A binder for the Bacillota [ribosomal protein bS18]-alanine N-acetyltransferase faces a surface where aromatic rings, charged side chains and exposed backbone lie close together. The chemical problem is to cover the nonpolar patches while replacing the hydrogen bonds that polar groups would otherwise make with water. All structures and outcomes here are computational predictions, untested by experiment.

Target sequence: MIVRPAVRQDAAGIYDIETESFSVPWSRESIDHELEHTELTRYYVLVRDDGYIAGYAGLWRVTDEGQITNIALRKDVQGKGYGELLVRVMMEKAFEEGCMDIFLEVRVSNIPALGLYRKLGFEVLSVRKSYYSEPVEDAYVMGCQKEKYKWAVK

Starting minibinder: MSEEERKKKIIEKLELLGKEFGPGLAIWVLPIIQDTPPEEREAKAEKLMKKVPEELHPKIREILELYEGGMEIPLSFFSAEVN

In silico complex, binder last:
Amino acid sequence: MIVRPAVRQDAAGIYDIETESFSVPWSRESIDHELEHTELTRYYVLVRDDGYIAGYAGLWRVTDEGQITNIALRKDVQGKGYGELLVRVMMEKAFEEGCMDIFLEVRVSNIPALGLYRKLGFEVLSVRKSYYSEPVEDAYVMGCQKEKYKWAVK
Amino acid sequence: MSEEERKKKIIEKLELLGKEFGPGLAIWVLPIIQDTPPEEREAKAEKLMKKVPEELHPKIREILELYEGGMEIPLSFFSAEVN
């Protein structure tokens, strides 16, 4: 499997992941908009040799700041390190292009994701009360400065 | 207008911005109102406005005008959850 920049034709595969992964998925129209505005957005897909879209991640970049929007993997590729790969490719390209800080929101109960983000050099900056629904849950706001990003050891 | 009515309007306007230009626009406006001291909000908003069409600028400014410190604005359609 490889990670590559998303193209407009990936919208259907991204939508399938959205409906599998989230109780309130993005619409096809929303996904199309996010892929259209490449001057602001950076979306990536995890692709199998046969063209199956197994995951996606994206961020918005305005000047030197990036904001991660969504990250998701299909169930059949979870727990194998592909989530870290996808996030690393996205973040490292953003830093190469002039980002100095990257931010995200994550459910406070998502211990595996929190562990990954701390491994990458993210730290908790604040809490957004009752940010998520279904179920209602707080979000951590996390940030990673470029200078504190923890590059892969291997 | 009550605080609850202001909050509802802010949520509706953020959702509309997301539908018009992309959900990421809503997630960018949120830190400007919730995470930015009042005296710095206009400068931060200007950086965003330079990157989006002018017809969206009044809608963004309207959100900034509706926001009062301490409001918690849910935008649960964004997630950096890795399984």

The binder has three helices and a long C-terminal tail. Each candidate carries several substitutions and is compared with the working design, the best so far. Residues belong to the binder unless labelled as the target's.

## Candidate 1: P23R + V82I

P23, in helix 2, rests against target W26, S30 and E34, while V82, in the tail, touches target I71 and L116. The candidate scores far below the working design and has no reliable predicted pose. Arginine may fit poorly in the compact proline's place, but isoleucine could also contribute.

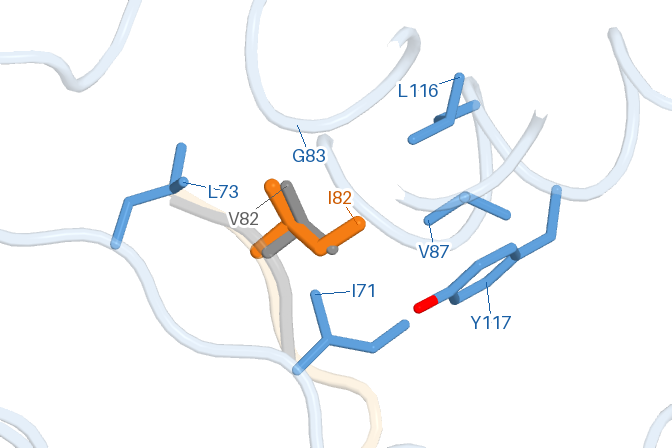
V82I near target I71 and L116, with the old side chain gray, the new one orange and target residues blue. Only one of the repeated predictions is pictured each time, with dashes for its possible hydrogen bonds; a bond that most other predictions lack is treated as absent in the text.

## Candidate 2: F21D + S76N

F21, in helix 1, lies against target H37, L40 and W60. S76 touches target Y132 and hydrogen-bonds to target S133. The pair is expected to reduce affinity. N76 keeps that bond, but D21 makes no lasting contact, suggesting that a small carboxylate cannot replace a ring on this largely nonpolar patch.

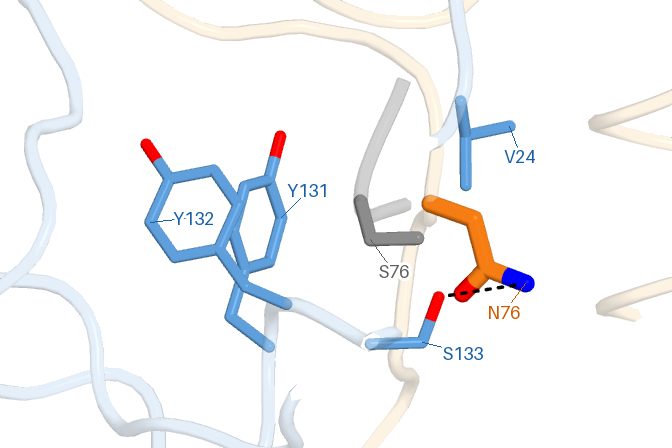
S76N beside target Y131, Y132 and S133.

## Candidate 3: D35G + E72K

D35, in helix 2, forms a salt bridge with target R128, and E72 hydrogen-bonds to the backbone of target K129. This candidate scores far lower, with its placement uncertain. Removing two acids and adding a lysine probably suits this basic loop poorly.

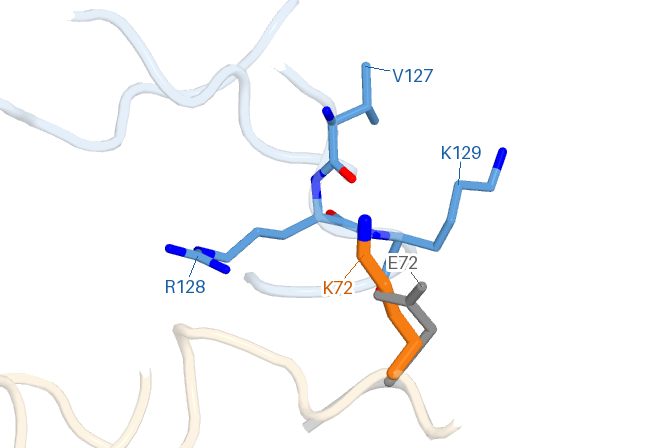
E72K near target R128 and K129, with the variant laid onto the earlier design's pose.

## Candidate 4: D35E + L48M

D35 again starts paired with target R128, while L48, in helix 3, grazes target V62. The substitutions are expected to reduce affinity sharply, and no dependable pose emerges. Glutamate preserves the charge, so either its extra length or the methionine may be responsible.

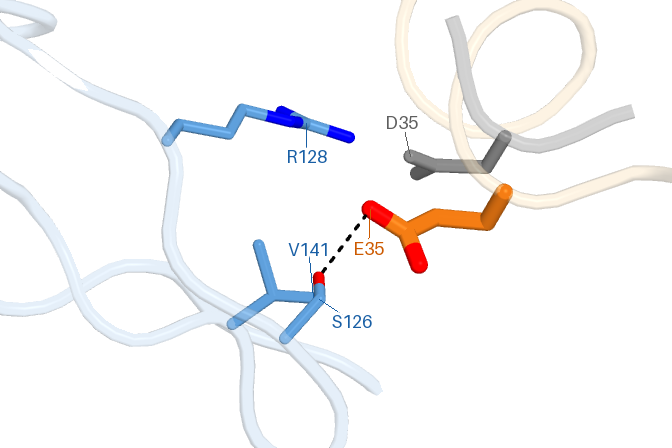
D35E near target S126, R128 and V141.

## Candidate 5: F78Y + A80K

In the tail, F78 leans on target W26. A80 touches target L104, and its backbone hydrogen-bonds to target E105 and Y117. The candidate scores above the working design and replaces it.

Y78 makes a backbone hydrogen bond to target W26. K80 lies along target F22, P25 and N70 and hydrogen-bonds to the backbone of target V24, while S79 gains a bond to target Y131. The tail appears to reseat, perhaps because lysine offers both a nonpolar stem and a hydrogen-bonding tip, although neither substitution is tested alone.

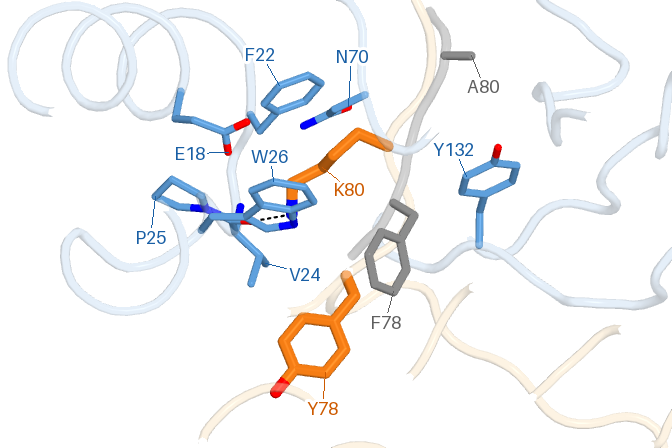
A80K + F78Y near target F22, V24, P25 and W26, with the old binder laid onto the new pose.

## Candidate 6: P23L + K47V + V82L

P23 sits against target W26, S30 and E34, and K47, in helix 3, against target T63. V82 now touches target I71 and Y117. The combination scores far below the working design and yields no trustworthy pose. As in candidate 1, the loss of proline's rigidity at the start of helix 2 is a plausible cause, though positions 23 and 82 again change together.

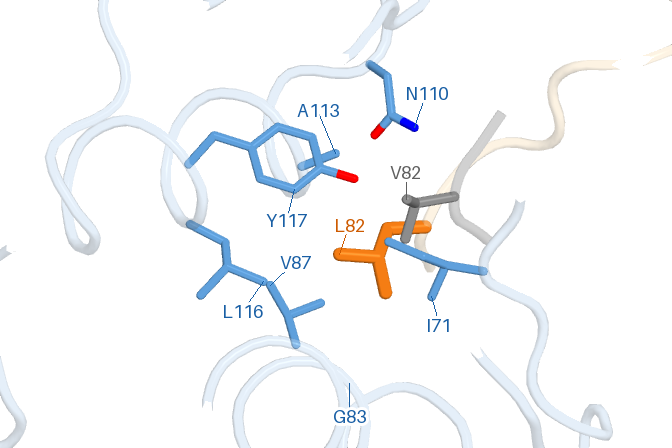
V82L near target I71, L116 and Y117.

## Candidate 7: I73T + E81A

I73 brushes target Y131, and E81 forms a salt bridge with target R107. These changes are expected to reduce affinity greatly. A81 makes only glancing contacts, T73 makes no steady ones, and E72 and P74 lose their hold on target K129 and Y131. The tail seems to loosen at both sites.

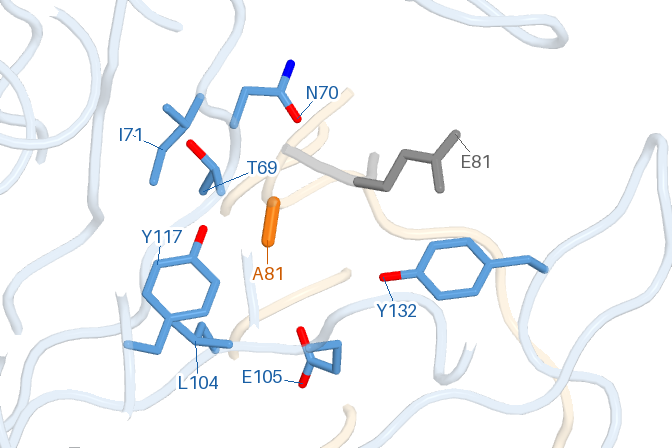
E81A near target N70, E105 and Y132.

## Candidate 8: G22A + P31Y + N83Q

All three original residues make only light contact: G22 with target H33, E34 and W60, P31 with target Q67 and R128, and N83 around target I71 and Q78. The set is expected to enhance affinity and is carried forward.

A22 settles against target H33 and E34. Y31, in helix 2, touches target Q67 and F103 and hydrogen-bonds to target E65, while Q83 stays loosely engaged. The larger side chains at 22 and 31 probably fill unused space, and removing a mid-helix proline may also help.

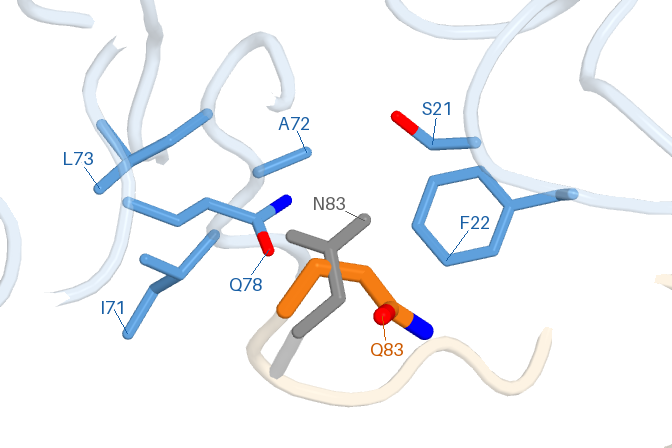
N83Q near target I71, L73 and Q78.

## Candidate 9: F77D + E81P + V82L

F77 skims target V24 and W26, E81 bonds to target R107 and N110, and V82 rests on target I71 and Y117. The candidate scores about level with the working design, which is retained. P81 loses the polar bonds, while D77 meets target V24 and L82 reaches target A113. Gains and losses may cancel.

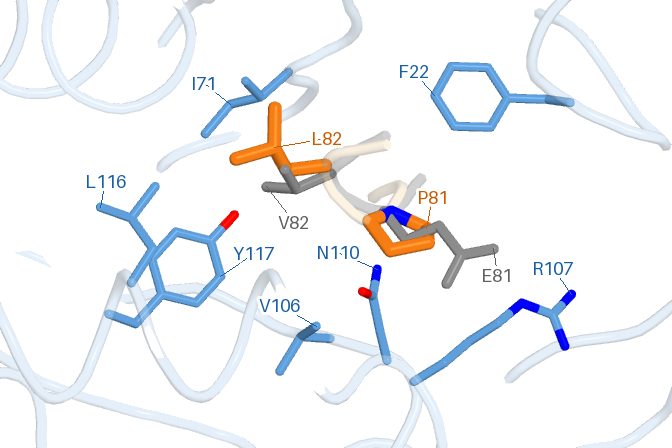
E81P + V82L near target I71, R107 and N110.

## Candidate 10: G69D + L75A + F77D + V82L

G69 lies in a loop with no regular target contact, and L75 rests on target Y131. F77 and V82 start as in the previous candidate. This combination scores higher and becomes the working design.

A75 forms a backbone-to-backbone hydrogen bond with target Y131. L82 nestles against target I68, N70 and L104, and Q83 bonds to the backbone of target L73. D69 and D77 contribute little contact, and S76 lets go of target Y132 and S133. Closer seating of the tail, with E81 retained, may explain the gain. V82L is evidently tolerable in this setting.

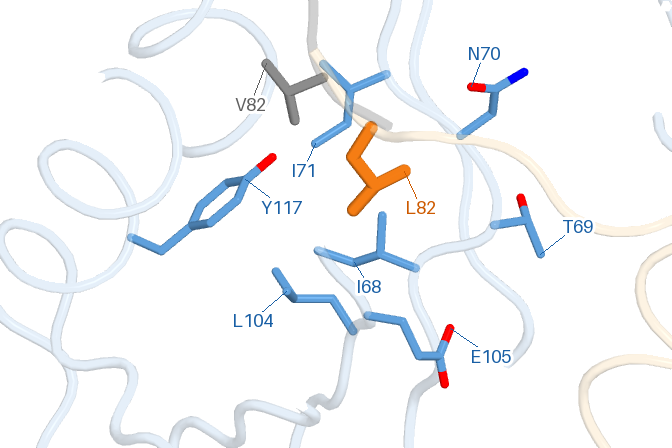
V82L near target I68, N70 and L104.

## Candidate 11: W28Y + D35N + K51L

W28, in helix 2, spreads across target W60, R61, V62, E65, G66 and Q67. D35 pairs with target R128, and K51, in helix 3, touches target L40. The changes are expected to reduce affinity. Y28 hydrogen-bonds to target E65 but covers less surface, and neutral N35 loses the salt bridge. L51's added contact with target V62 apparently cannot compensate.

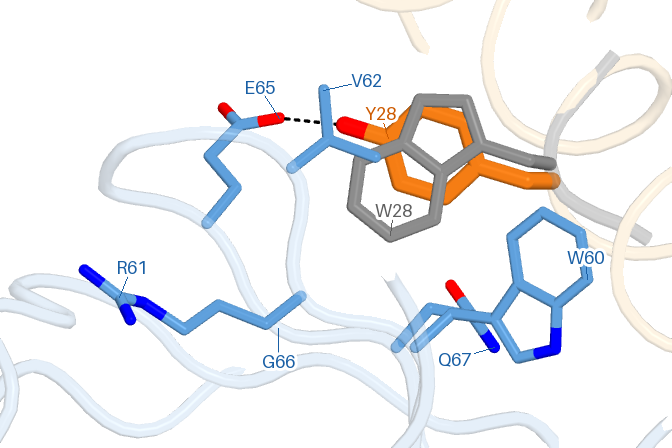
W28Y against target W60, V62, E65 and Q67.

## Candidate 12: L48I + E72L + I73T + E81D

L48 grazes target W60 and V62, E72 touches target K129, I73 brushes target Y131, and E81 pairs with target R107. The candidate scores below the working design. I48 gains packing on target L40 and W60, but L72 disengages and A75 loses its backbone bond. D81 hydrogen-bonds to target N110 without keeping the salt bridge, perhaps because aspartate is too short.

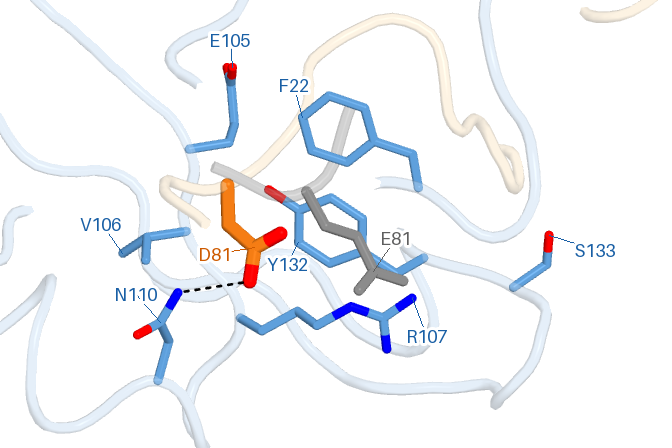
E81D near target V106, R107 and N110.

## Candidate 13: D35N + E81P

D35 and E81 form salt bridges with target R128 and R107, respectively. Replacing both is expected to reduce affinity. N35 still hydrogen-bonds to target R128, and P81 touches target Y132, but neither is charged. The lost ion pairs are the likely cost, although candidate 9 shows that E81P can be accommodated in other company.

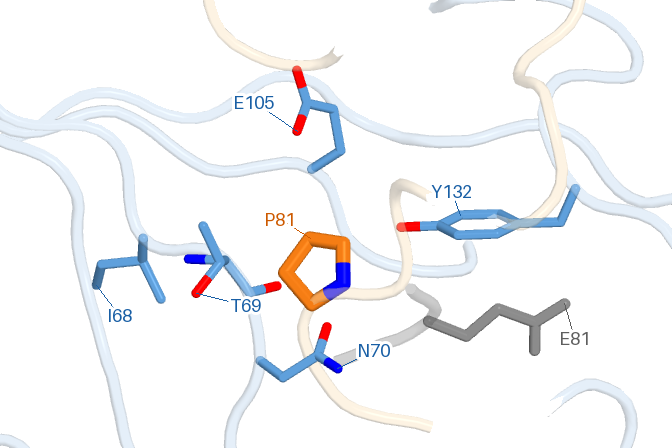
E81P near target N70, E105 and Y132, with the old binder laid onto the new pose.

## Candidate 14: W28Y + M71L + E81P

W28 covers the target strands from W60 to Q67, M71 has no steady partner, and E81 pairs with target R107. The result scores below the working design. Y28 again covers less surface, L71 stays unengaged, and P81 shifts toward target F22 and N70. K80 also loses a salt bridge that the working design makes with target E18, so both the smaller ring and a displaced tail may matter.

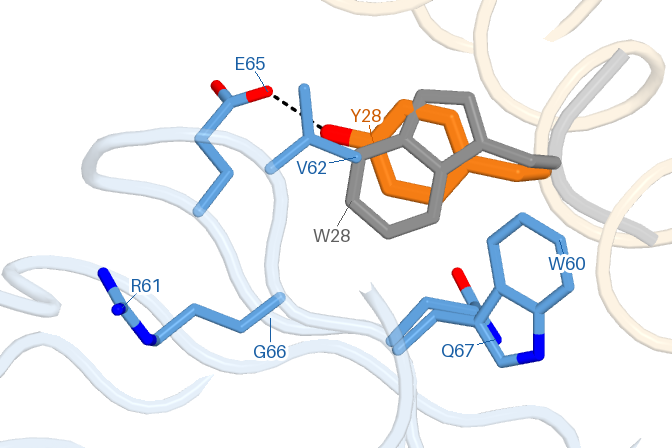
W28Y near target W60, V62 and Q67.

## Candidate 15: L25S + V52Y + A75E

L25, in helix 2, packs against target W60. The loop residue V52 just reaches target L40, and A75 bonds to the backbone of target Y131. The candidate scores far lower and cannot be placed with confidence. Polar side chains at 25 and 75 may suit their aromatic neighbors poorly, but no contacts are available to test this.

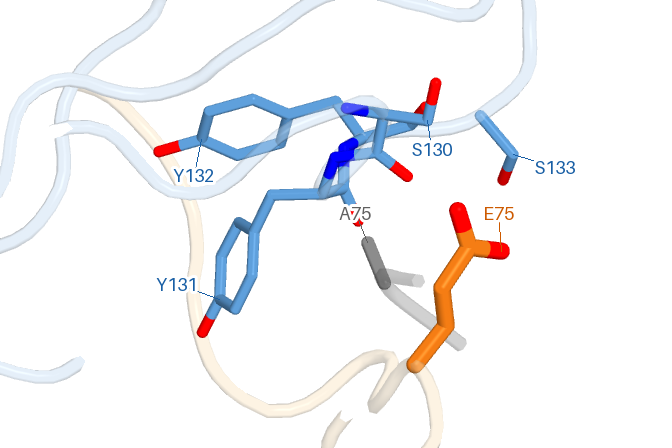
A75E beside target S130, Y131 and Y132.

## Candidate 16: F21Q + I73V + A75L

F21 lies on target H37, L40 and W60, while I73 and A75 adjoin target Y131. These substitutions are expected to reduce affinity substantially. Q21 keeps a backbone bond to target H33 but loses the ring's packing. V73 and L75 stay near target Y131, and earlier working designs tolerated L75, so suspicion falls mainly on position 21.

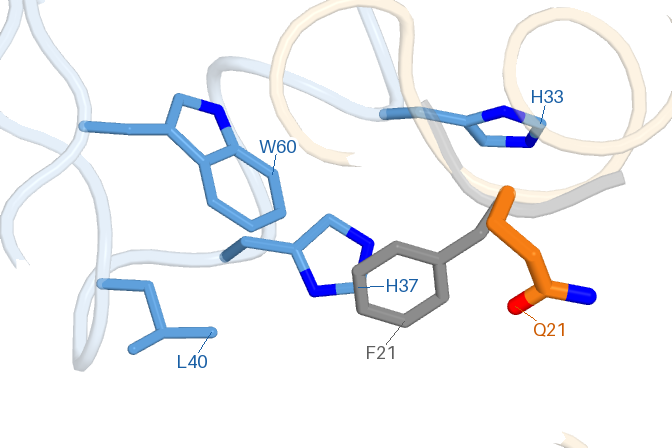
F21Q near target H33, H37, L40 and W60.

## The final design

Candidate 10 is the best overall, scoring far above the starting design with a confidently predicted interface. It carries G22A + P31Y + G69D + L75A + F77D + F78Y + A80K + V82L + N83Q.

Final sequence: MSEEERKKKIIEKLELLGKEFAPGLAIWVLYIIQDTPPEEREAKAEKLMKKVPEELHPKIREILELYEDGMEIPASDYSKELQ

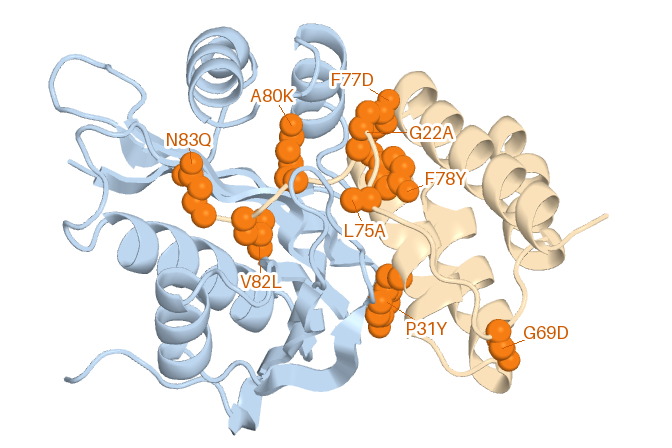
The final complex, with the target pale blue, the binder pale orange and side chains that differ from the start as orange spheres.

Because substitutions always come in groups, preferences at single positions remain inferences. Around target W60, the predictions favor broad nonpolar coverage from F21, L25 and W28. They also favor compact A22 and P23 against target E34, and a tyrosine at 31 that can both pack and hydrogen-bond to target E65. Target R128 and R107 appear best matched by acids of suitable length, aspartate at 35 and glutamate at 81.

In the tail, the predictions favor a small residue at 75 beside target Y131, Y78 by target W26, a lysine at 80 reaching target E18 and V24, and a leucine at 82 against target I68 and L104. They argue against polar replacements for F21, a smaller ring at 28, bulky replacements for P23, and removing the negative charges that face the target's basic residues.